# Side-chain substitutions in a minibinder against HypA

Target, the hydrogenase maturation factor HypA from Actinomycetota: MHELAIADAIVQVASRHAAGRRVVAIDVRVGHLRQVVKDSLLFSFELTAQGTALEGARLNLEAVPAAGTCRVCDAYGPLGGFPLSCARCGALNVEVLEGQELEVEAVEVETDEVEVEGQLARSGGST

Starting minibinder, 65 residues: GHHQIIRFRYRWRLPQEMLEEYQQAVMEAIENGEEVDEEIAREMFEYYLEQYGGAGAEAEEEIIQ

Predicted structure:
């Protein structure tokens, strides 16, 4: 199931960047061409995150529409449907420029550090 | 607790070759007289997506400053 594979990939990357800290949220861009059902990905993420530092984290998904350039009429614009076609002339000979994204862009983690203007300081980290 | 946002860009690529192979396969099916409606075209795309991996064929990380 490709949502499960995508969720697993997200968990691996987010875990690496979290470096052992508890994850609160993850920002992900998902292109239309990835054929992701949002609720299926969210469910797969919840399952894959169980027992990890990511358990309970929010998965913030940004959808990216398909867009590109027509090789017949040179128009740039949205690519509609399947098969992908030029919205202006209907040609199938197109170059896809957007909509294929799967990207992790941010991980929000819990920390015992207190951020002050322009600096990080620990909030009193002795035991 | 306090929270920190760690920003980066980790992306999984779908090769342009995969997308071109898919569109070519659809065009050939139509040329051969096959009915390719949107549902069939979408199912064909899912087949190609599976062949190049669920997340993508190659991962790339960029540091965003």
């Amino acid at each position: 199931m490709h949502e499960l594979a995508i969720a697993d990939a997200i968990v691996q990357v987010a875990s690496r960047h979290a470096a052992g800290r508890r994850v609160v949220a993850i920002d992900v861009r998902v292109g239309h061409l990835r054929q992701v059902v949002k609720d299926s990905l969210l469910f797969s993420f919840e399952l894959t995150a169980q027992g990890t530092a990511l358990e309970g984290a929010r998965l913030n998904l940004e959808a990216v529409p398909a867009a590109g350039t027509c090789r017949v009429c040179d128009a740039y614009g949205p690519l509609g449907g399947f098969p992908l076609s030029c919205a202006r002339c209907g040609a199938l000979n197109v170059e896809v420029l957007e909509g294929q994204e799967l990207e992790v862009e941010a991980v929000e983690v819990e920390t015992d550090e207190v951020e002050v203007e322009g600096q990080l300081a620990r909030s009193g980290g002795s035991t | 607790g306090h929270h920190q946002i760690i920003r980066f860009r980790y992306r999984w690529r779908l090769p342009q070759e995969m997308l071109e192979e898919y569109q070519q396969a659809v065009m050939e099916a139509i040329e051969n007289g096959e009915e390719v409606d949107e549902e069939i075209a979408r199912e064909m795309f899912e087949y190609y997506l599976e062949q190049y991996g669920g997340a993508g064929a190659e991962a790339e990380e960029e540091i965003i400053q």

The site had two parts. In the first, binder residues His2 to Trp12 ran along target Leu102 to Thr111, pairing through backbone hydrogen bonds and resting aromatic side chains on the target helix bearing Ala9, Val13 and His17. In the second, two binder helices covered a largely nonpolar target surface that included Leu33, Gln35, Phe82, Pro83, Leu92 and Val96.

None of these binders was made or assayed; all structures and binding effects are predictions. Each candidate was compared with the parent, the best design up to that point, and its substitutions were carried forward only after a predicted gain.

## I5E+Y10I+W12Y

I5E+Y10I+W12Y gave a predicted loss. On the binder's paired strands, Glu5 gave up packing against target Glu108 and lay near the like-charged Asp27. Ile10 still met target Val13, but Tyr12 lacked tryptophan's contact with Val104. Charge repulsion and the smaller ring were both plausible causes, though neither was isolated.

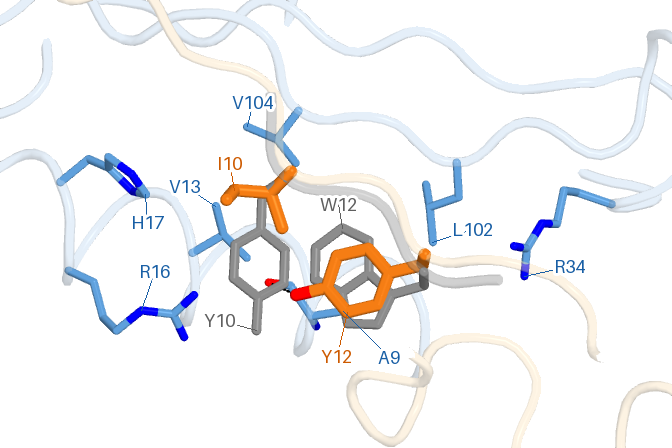
W12Y and Y10I, with old side chains in gray, new ones in orange and target residues, including Ala9, Val13 and Val104, in blue. The close-ups each come from a single predicted structure, whose polar contacts are dashed; the text goes by what most predictions agree on, which may be fewer bonds.

## E20Q

E20Q left predicted binding essentially unchanged. Neither glutamate nor glutamine at this position in the first binder helix kept a steady contact with the target, suggesting that the charge mattered little in this parent.

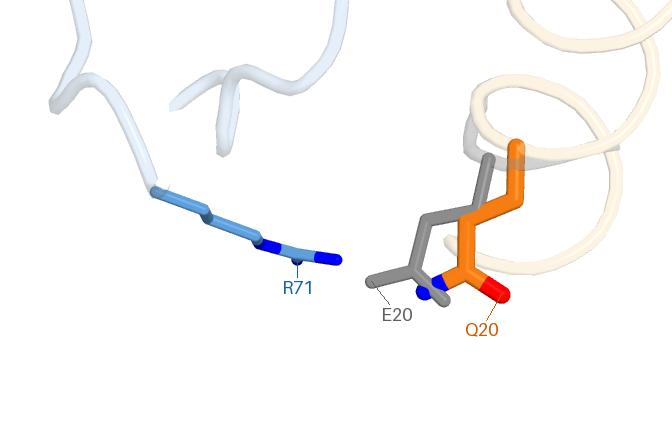
E20Q, shown with target Arg71.

## Q4T

Q4T was predicted to be neutral. Threonine in the first binder strand lost the hydrogen bond to target Arg21 but preserved backbone pairing with Val109. The Arg21 bond therefore appeared dispensable.

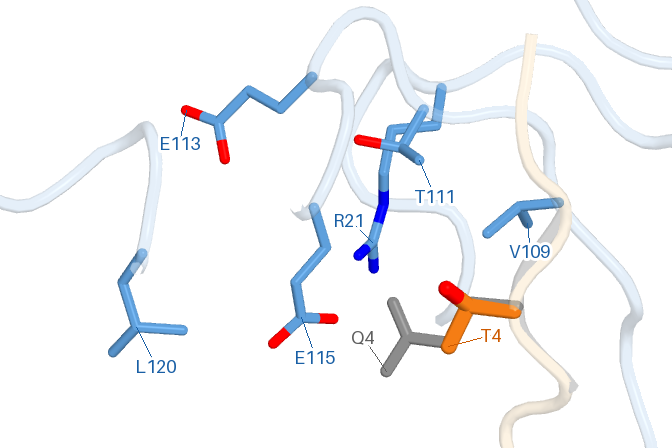
Q4T with target Arg21, Val109 and Thr111.

## R9D+L19R+E61D

A predicted loss followed R9D+L19R+E61D. In the second binder strand, Asp9 replaced a salt bridge to target Glu105 with a negative charge near both Glu103 and Glu105. The shorter Asp61 lost the hydrogen bond to target His17. Arg19 added packing and a hydrogen bond with target Gln100, but its own effect could not be separated from the others.

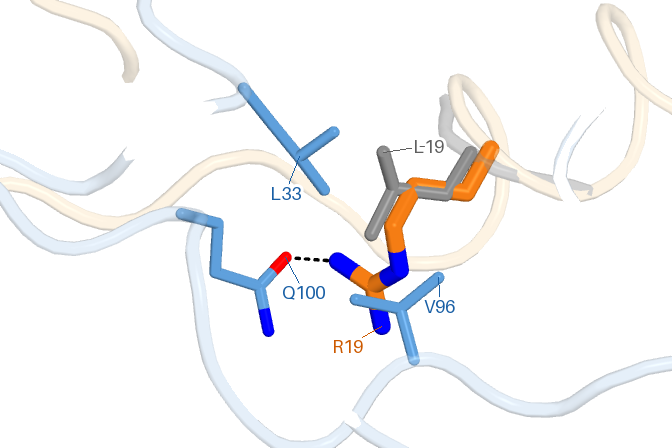
L19R with target Leu33, Val96 and Gln100.

## F45K

F45K alone produced a predicted loss. Phe45, in the second binder helix, had nestled against target Leu33, Gln35 and Phe82. Lysine traded that packing for a hydrogen bond to the Leu33 backbone, and binder Ala41 and Arg42 also lost contacts. A flexible, charged chain was probably a poor substitute for the ring on this nonpolar patch.

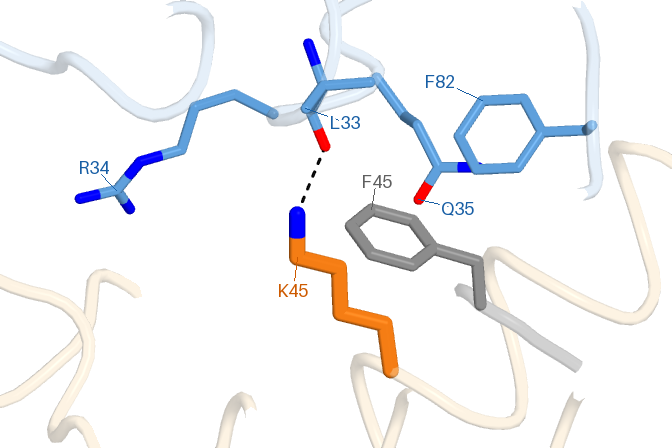
F45K with target Leu33, Arg34, Gln35 and Phe82.

## R9I+R42H+L49Q

For R9I+R42H+L49Q, the result was a predicted loss. Ile9 could not form the salt bridge to target Glu105. In the second binder helix, His42 retained target Phe82 but let go of Gln35, while Gln49 only grazed the target where leucine had packed against Arg34 and Gln35. Any of these changes could have contributed.

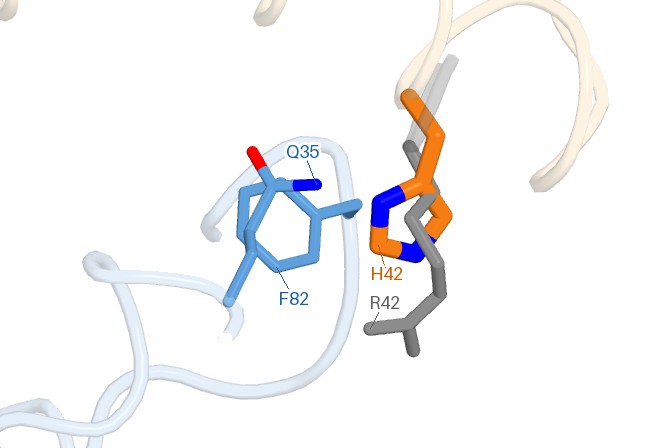
R42H with target Gln35 and Phe82.

## L49N

The single substitution L49N led to a predicted loss. Binder Leu49 had leaned on target Arg34 and Gln35, whereas asparagine made no lasting contact. Even polar residues offer aliphatic carbons for packing, and leucine presumably covered these better than a small amide could.

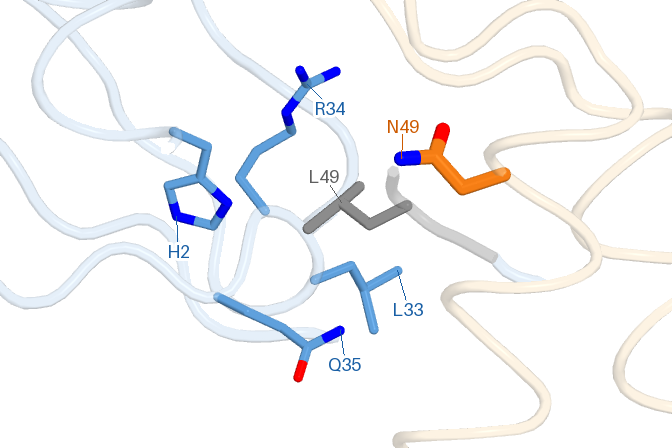
L49N with target His2, Leu33, Arg34 and Gln35.

## F8Q+A41I+F45I

F8Q+A41I+F45I registered a predicted loss. Binder Phe8 had sat among target Val13, His17, Val104, Ala106 and Val107; glutamine hydrogen-bonded to His17 but abandoned the nonpolar residues. Ile41 exchanged target Pro83 for Gln35, and Ile45 lost Leu33 and Phe82. Removing the aromatic rings was a likely cause, although their separate costs were unresolved.

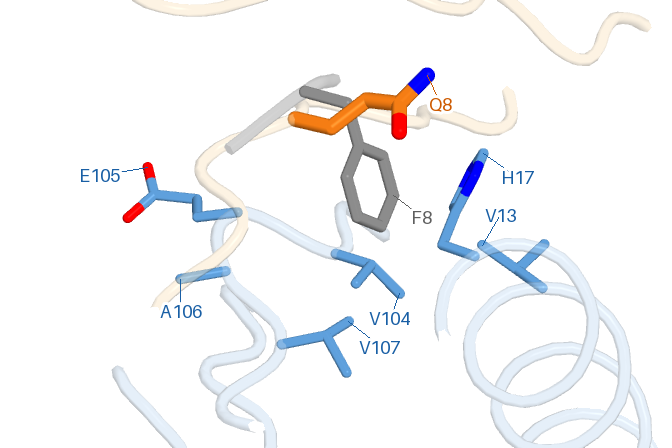
F8Q with target Val13, His17, Val104 and Val107.

## I30A

I30A made no appreciable predicted difference. Both side chains at this position in the first binder helix merely brushed target Leu92, so truncation probably removed little useful surface.

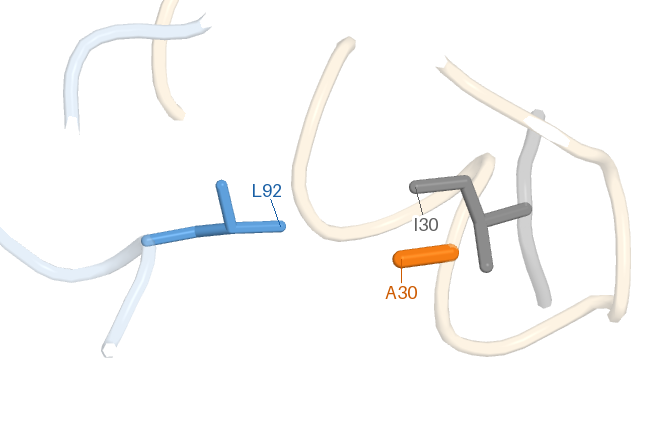
I30A, shown with target Leu92.

## E38Q

With E38Q, predicted binding stayed level. Glu38, in the second binder helix, had rested on target Phe82, while glutamine only skimmed Gly81 and Phe82. Neither the charge nor that packing seemed important.

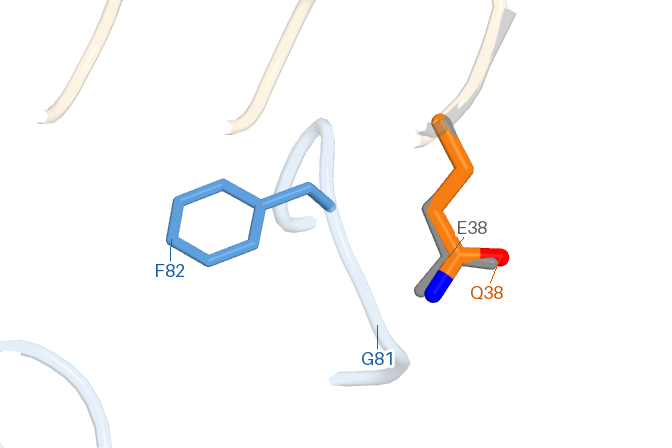
E38Q with target Gly81 and Phe82.

## I6L

I6L brought neither a predicted gain nor a loss. Leucine in the first binder strand maintained backbone pairing with target Val107 and packing against Val109, and also reached His17. Either aliphatic side chain appeared adequate, and Ile6 remained.

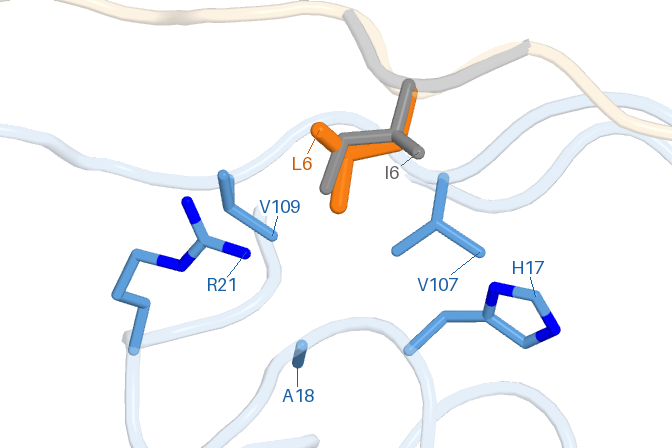
I6L with target His17, Val107 and Val109.

## R7K

The R7K candidate was predicted to match the parent. Arginine and lysine in the first binder strand both made only glancing contact with target Glu105 and Ala106, consistent with a peripheral role.

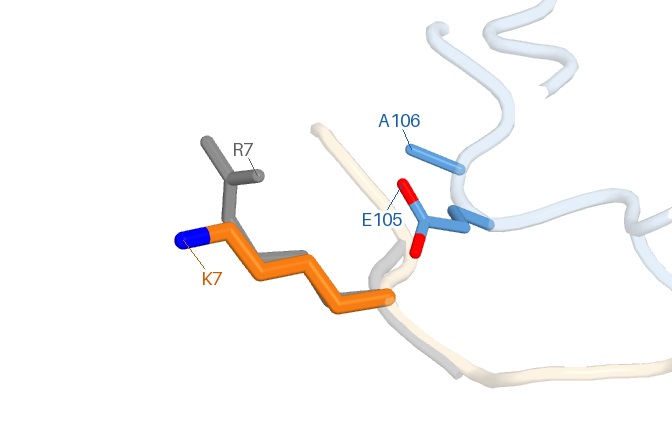
R7K with target Glu105 and Ala106.

## I5R+Y10L+L49T

I5R+Y10L+L49T resulted in a predicted loss. Arg5 formed a salt bridge with target Asp27, and Leu10 preserved the contacts with Val13 and Val104. However, Thr49 had no stable partner, and binder Arg11 lost its salt bridge to target Glu103. The earlier L49N result made position 49 a plausible contributor.

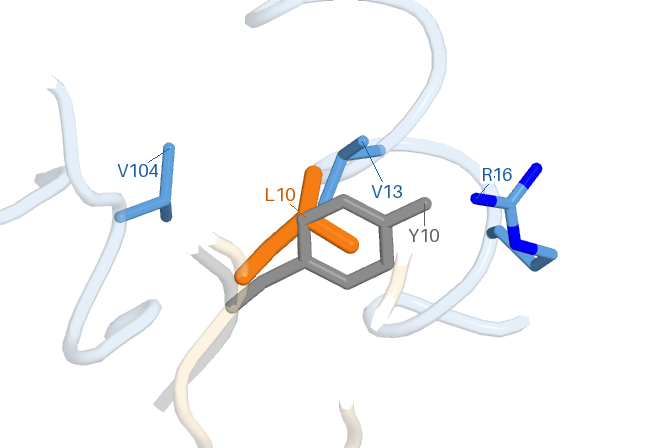
Y10L with target Val13, Arg16 and Val104.

## H2D+F45K+E61A

A large predicted loss accompanied H2D+F45K+E61A. Binder Asp2 stayed paired with target Thr111 but lacked histidine's packing against Thr111 and Val114. Lys45 touched only target Phe82, and Ala61 could not hydrogen-bond to His17. Because F45K alone had cost less, one or both of the other substitutions probably added to the damage.

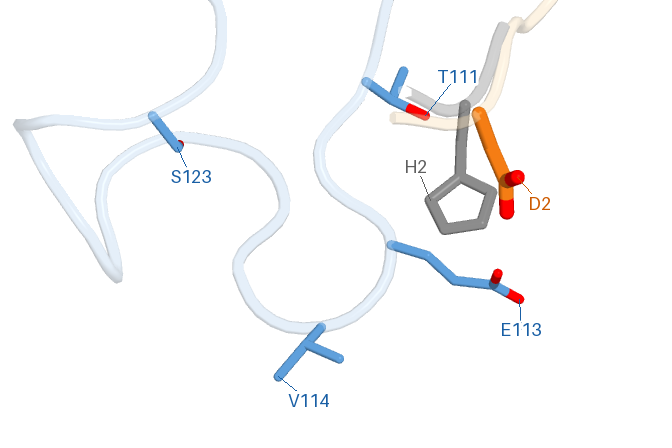
H2D with target Thr111, Glu113 and Val114.

## Q4I+R13Q+E20W

Q4I+R13Q+E20W had little net predicted effect. Ile4 exchanged the hydrogen bond to target Arg21 for packing against Val109 and Thr111. Binder position 13 remained at the fringe of the interface, and Trp20 found no steady partner despite its size.

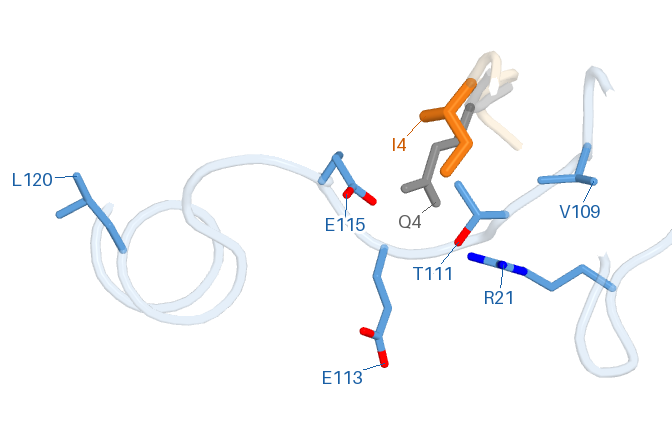
Q4I with target Arg21, Val109 and Thr111.

## R42K

No clear change was predicted for R42K. Lysine in the second binder helix still lay against target Gln35 and Phe82, with a hydrogen bond to Gln35 now involving backbone. Either long, basic side chain seemed to serve.

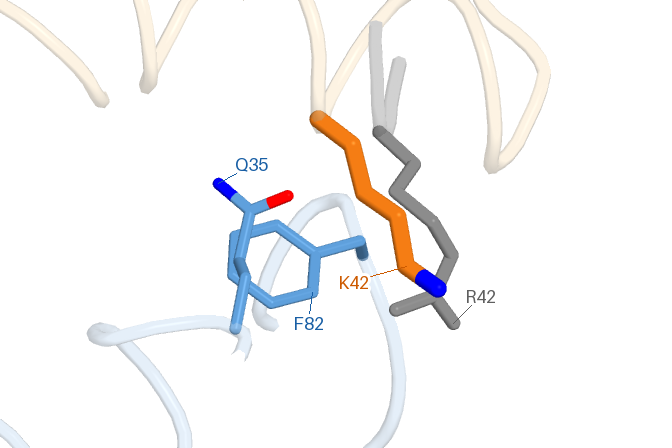
R42K with target Gln35 and Phe82.

## Q23H

Q23H was neutral in the prediction. Histidine in the first binder helix preserved the hydrogen bond to the target Leu92 backbone and added packing against that residue, without evident benefit. The starting design remained the parent.

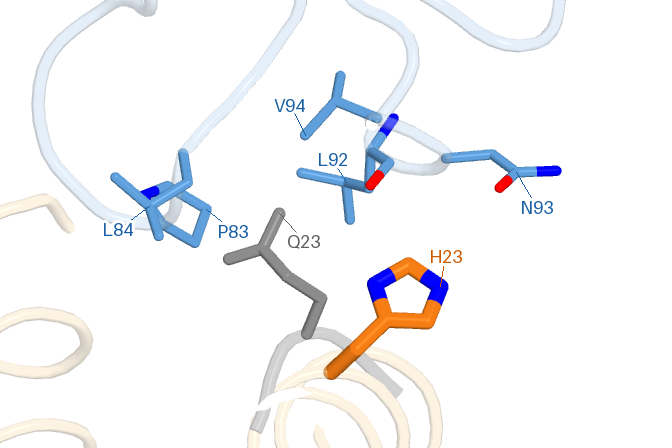
Q23H with target Leu92, Asn93 and Val94.

## L19F

L19F gave a predicted gain and became the parent. Leu19, in the first binder helix, had packed only against target Val96, whereas phenylalanine spanned Leu33, Val96 and Gln100. The larger ring probably filled this space more completely. Arginine had also reached Gln100 in an earlier combination, but it carried a charge and did not engage Leu33.

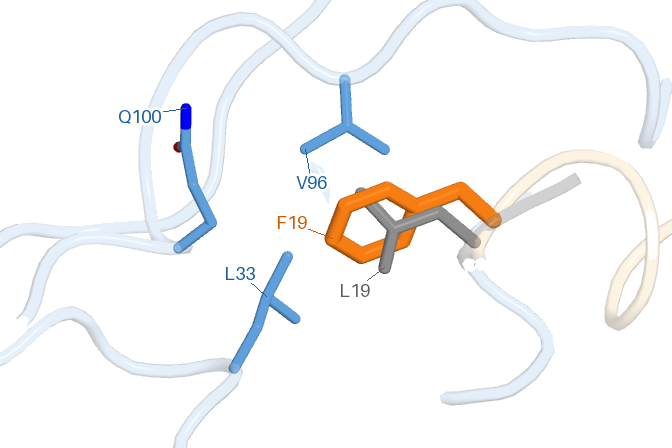
L19F with target Leu33, Val96 and Gln100.

## Q4H+Q23N+E46L

Added to the L19F parent, Q4H+Q23N+E46L yielded a predicted gain and was retained. His4 kept backbone pairing with target Val109 without the Arg21 bond. In this parent, binder Gln23 had hydrogen-bonded to the target Val94 backbone; the shorter Asn23 bonded to the Leu92 backbone and packed against that residue. In the second binder helix, Leu46 settled against target Gln35, which glutamate had scarcely reached. Closer packing by the helices may have explained the gain, but no substitution could be credited individually.

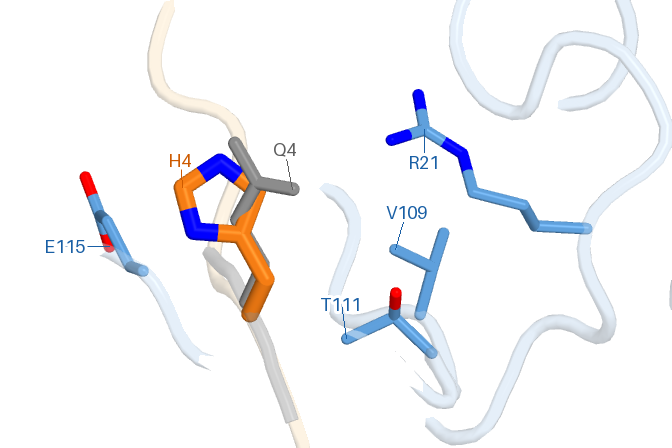
Q4H with target Arg21, Val109 and Thr111.

## Q4H+L19F+Q23N+E46L in the complex

The best design overall: GHHHIIRFRYRWRLPQEMFEEYNQAVMEAIENGEEVDEEIAREMFLYYLEQYGGAGAEAEEEIIQ

Together, its four substitutions amounted to a large predicted gain over the starting design, and the interface was modelled with confidence. Unchanged binder residues also showed new contacts: Gln16 with the target Val96 backbone, Tyr22 with target Phe82, Pro83 and Leu84, and Glu20 and Glu61 in salt bridges with target Arg71 and Arg16, respectively.

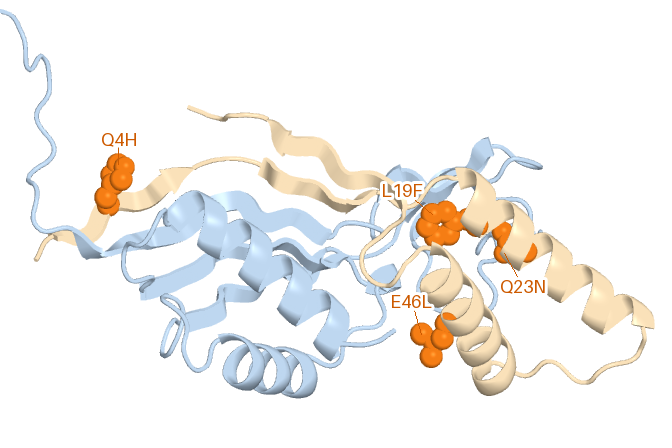
The final complex, with the target in pale blue, the binder in pale orange and side chains that differ from the start as orange spheres.

## What the predictions favored

The predictions favored a binder that paired its backbone with target Leu102 to Thr111 and covered the adjacent nonpolar surface with aromatic side chains at binder positions 8, 10 and 12. Binder Arg9 and Arg11 complemented target Glu105 and Glu103, while binder His2 and Glu61 contacted Thr111 and His17, respectively. Support for these side chains came only from modelled contacts and combined substitutions.

On the binder helices, single substitutions gave firmer evidence: phenylalanine was favored at position 19 against target Leu33 and Val96, phenylalanine at 45 against Leu33 and Phe82, and leucine at 49 against Arg34. Binder His4, Asn23 and Leu46 were favored as a set. Positions 6, 7, 20, 30, 38 and 42 each tolerated a modest change.

The changes to avoid, according to the predictions, were lysine at binder position 45, polar residues at 49 and, less certainly, removal of the Phe8 ring or placement of acidic side chains near target Asp27, Glu103 and Glu105.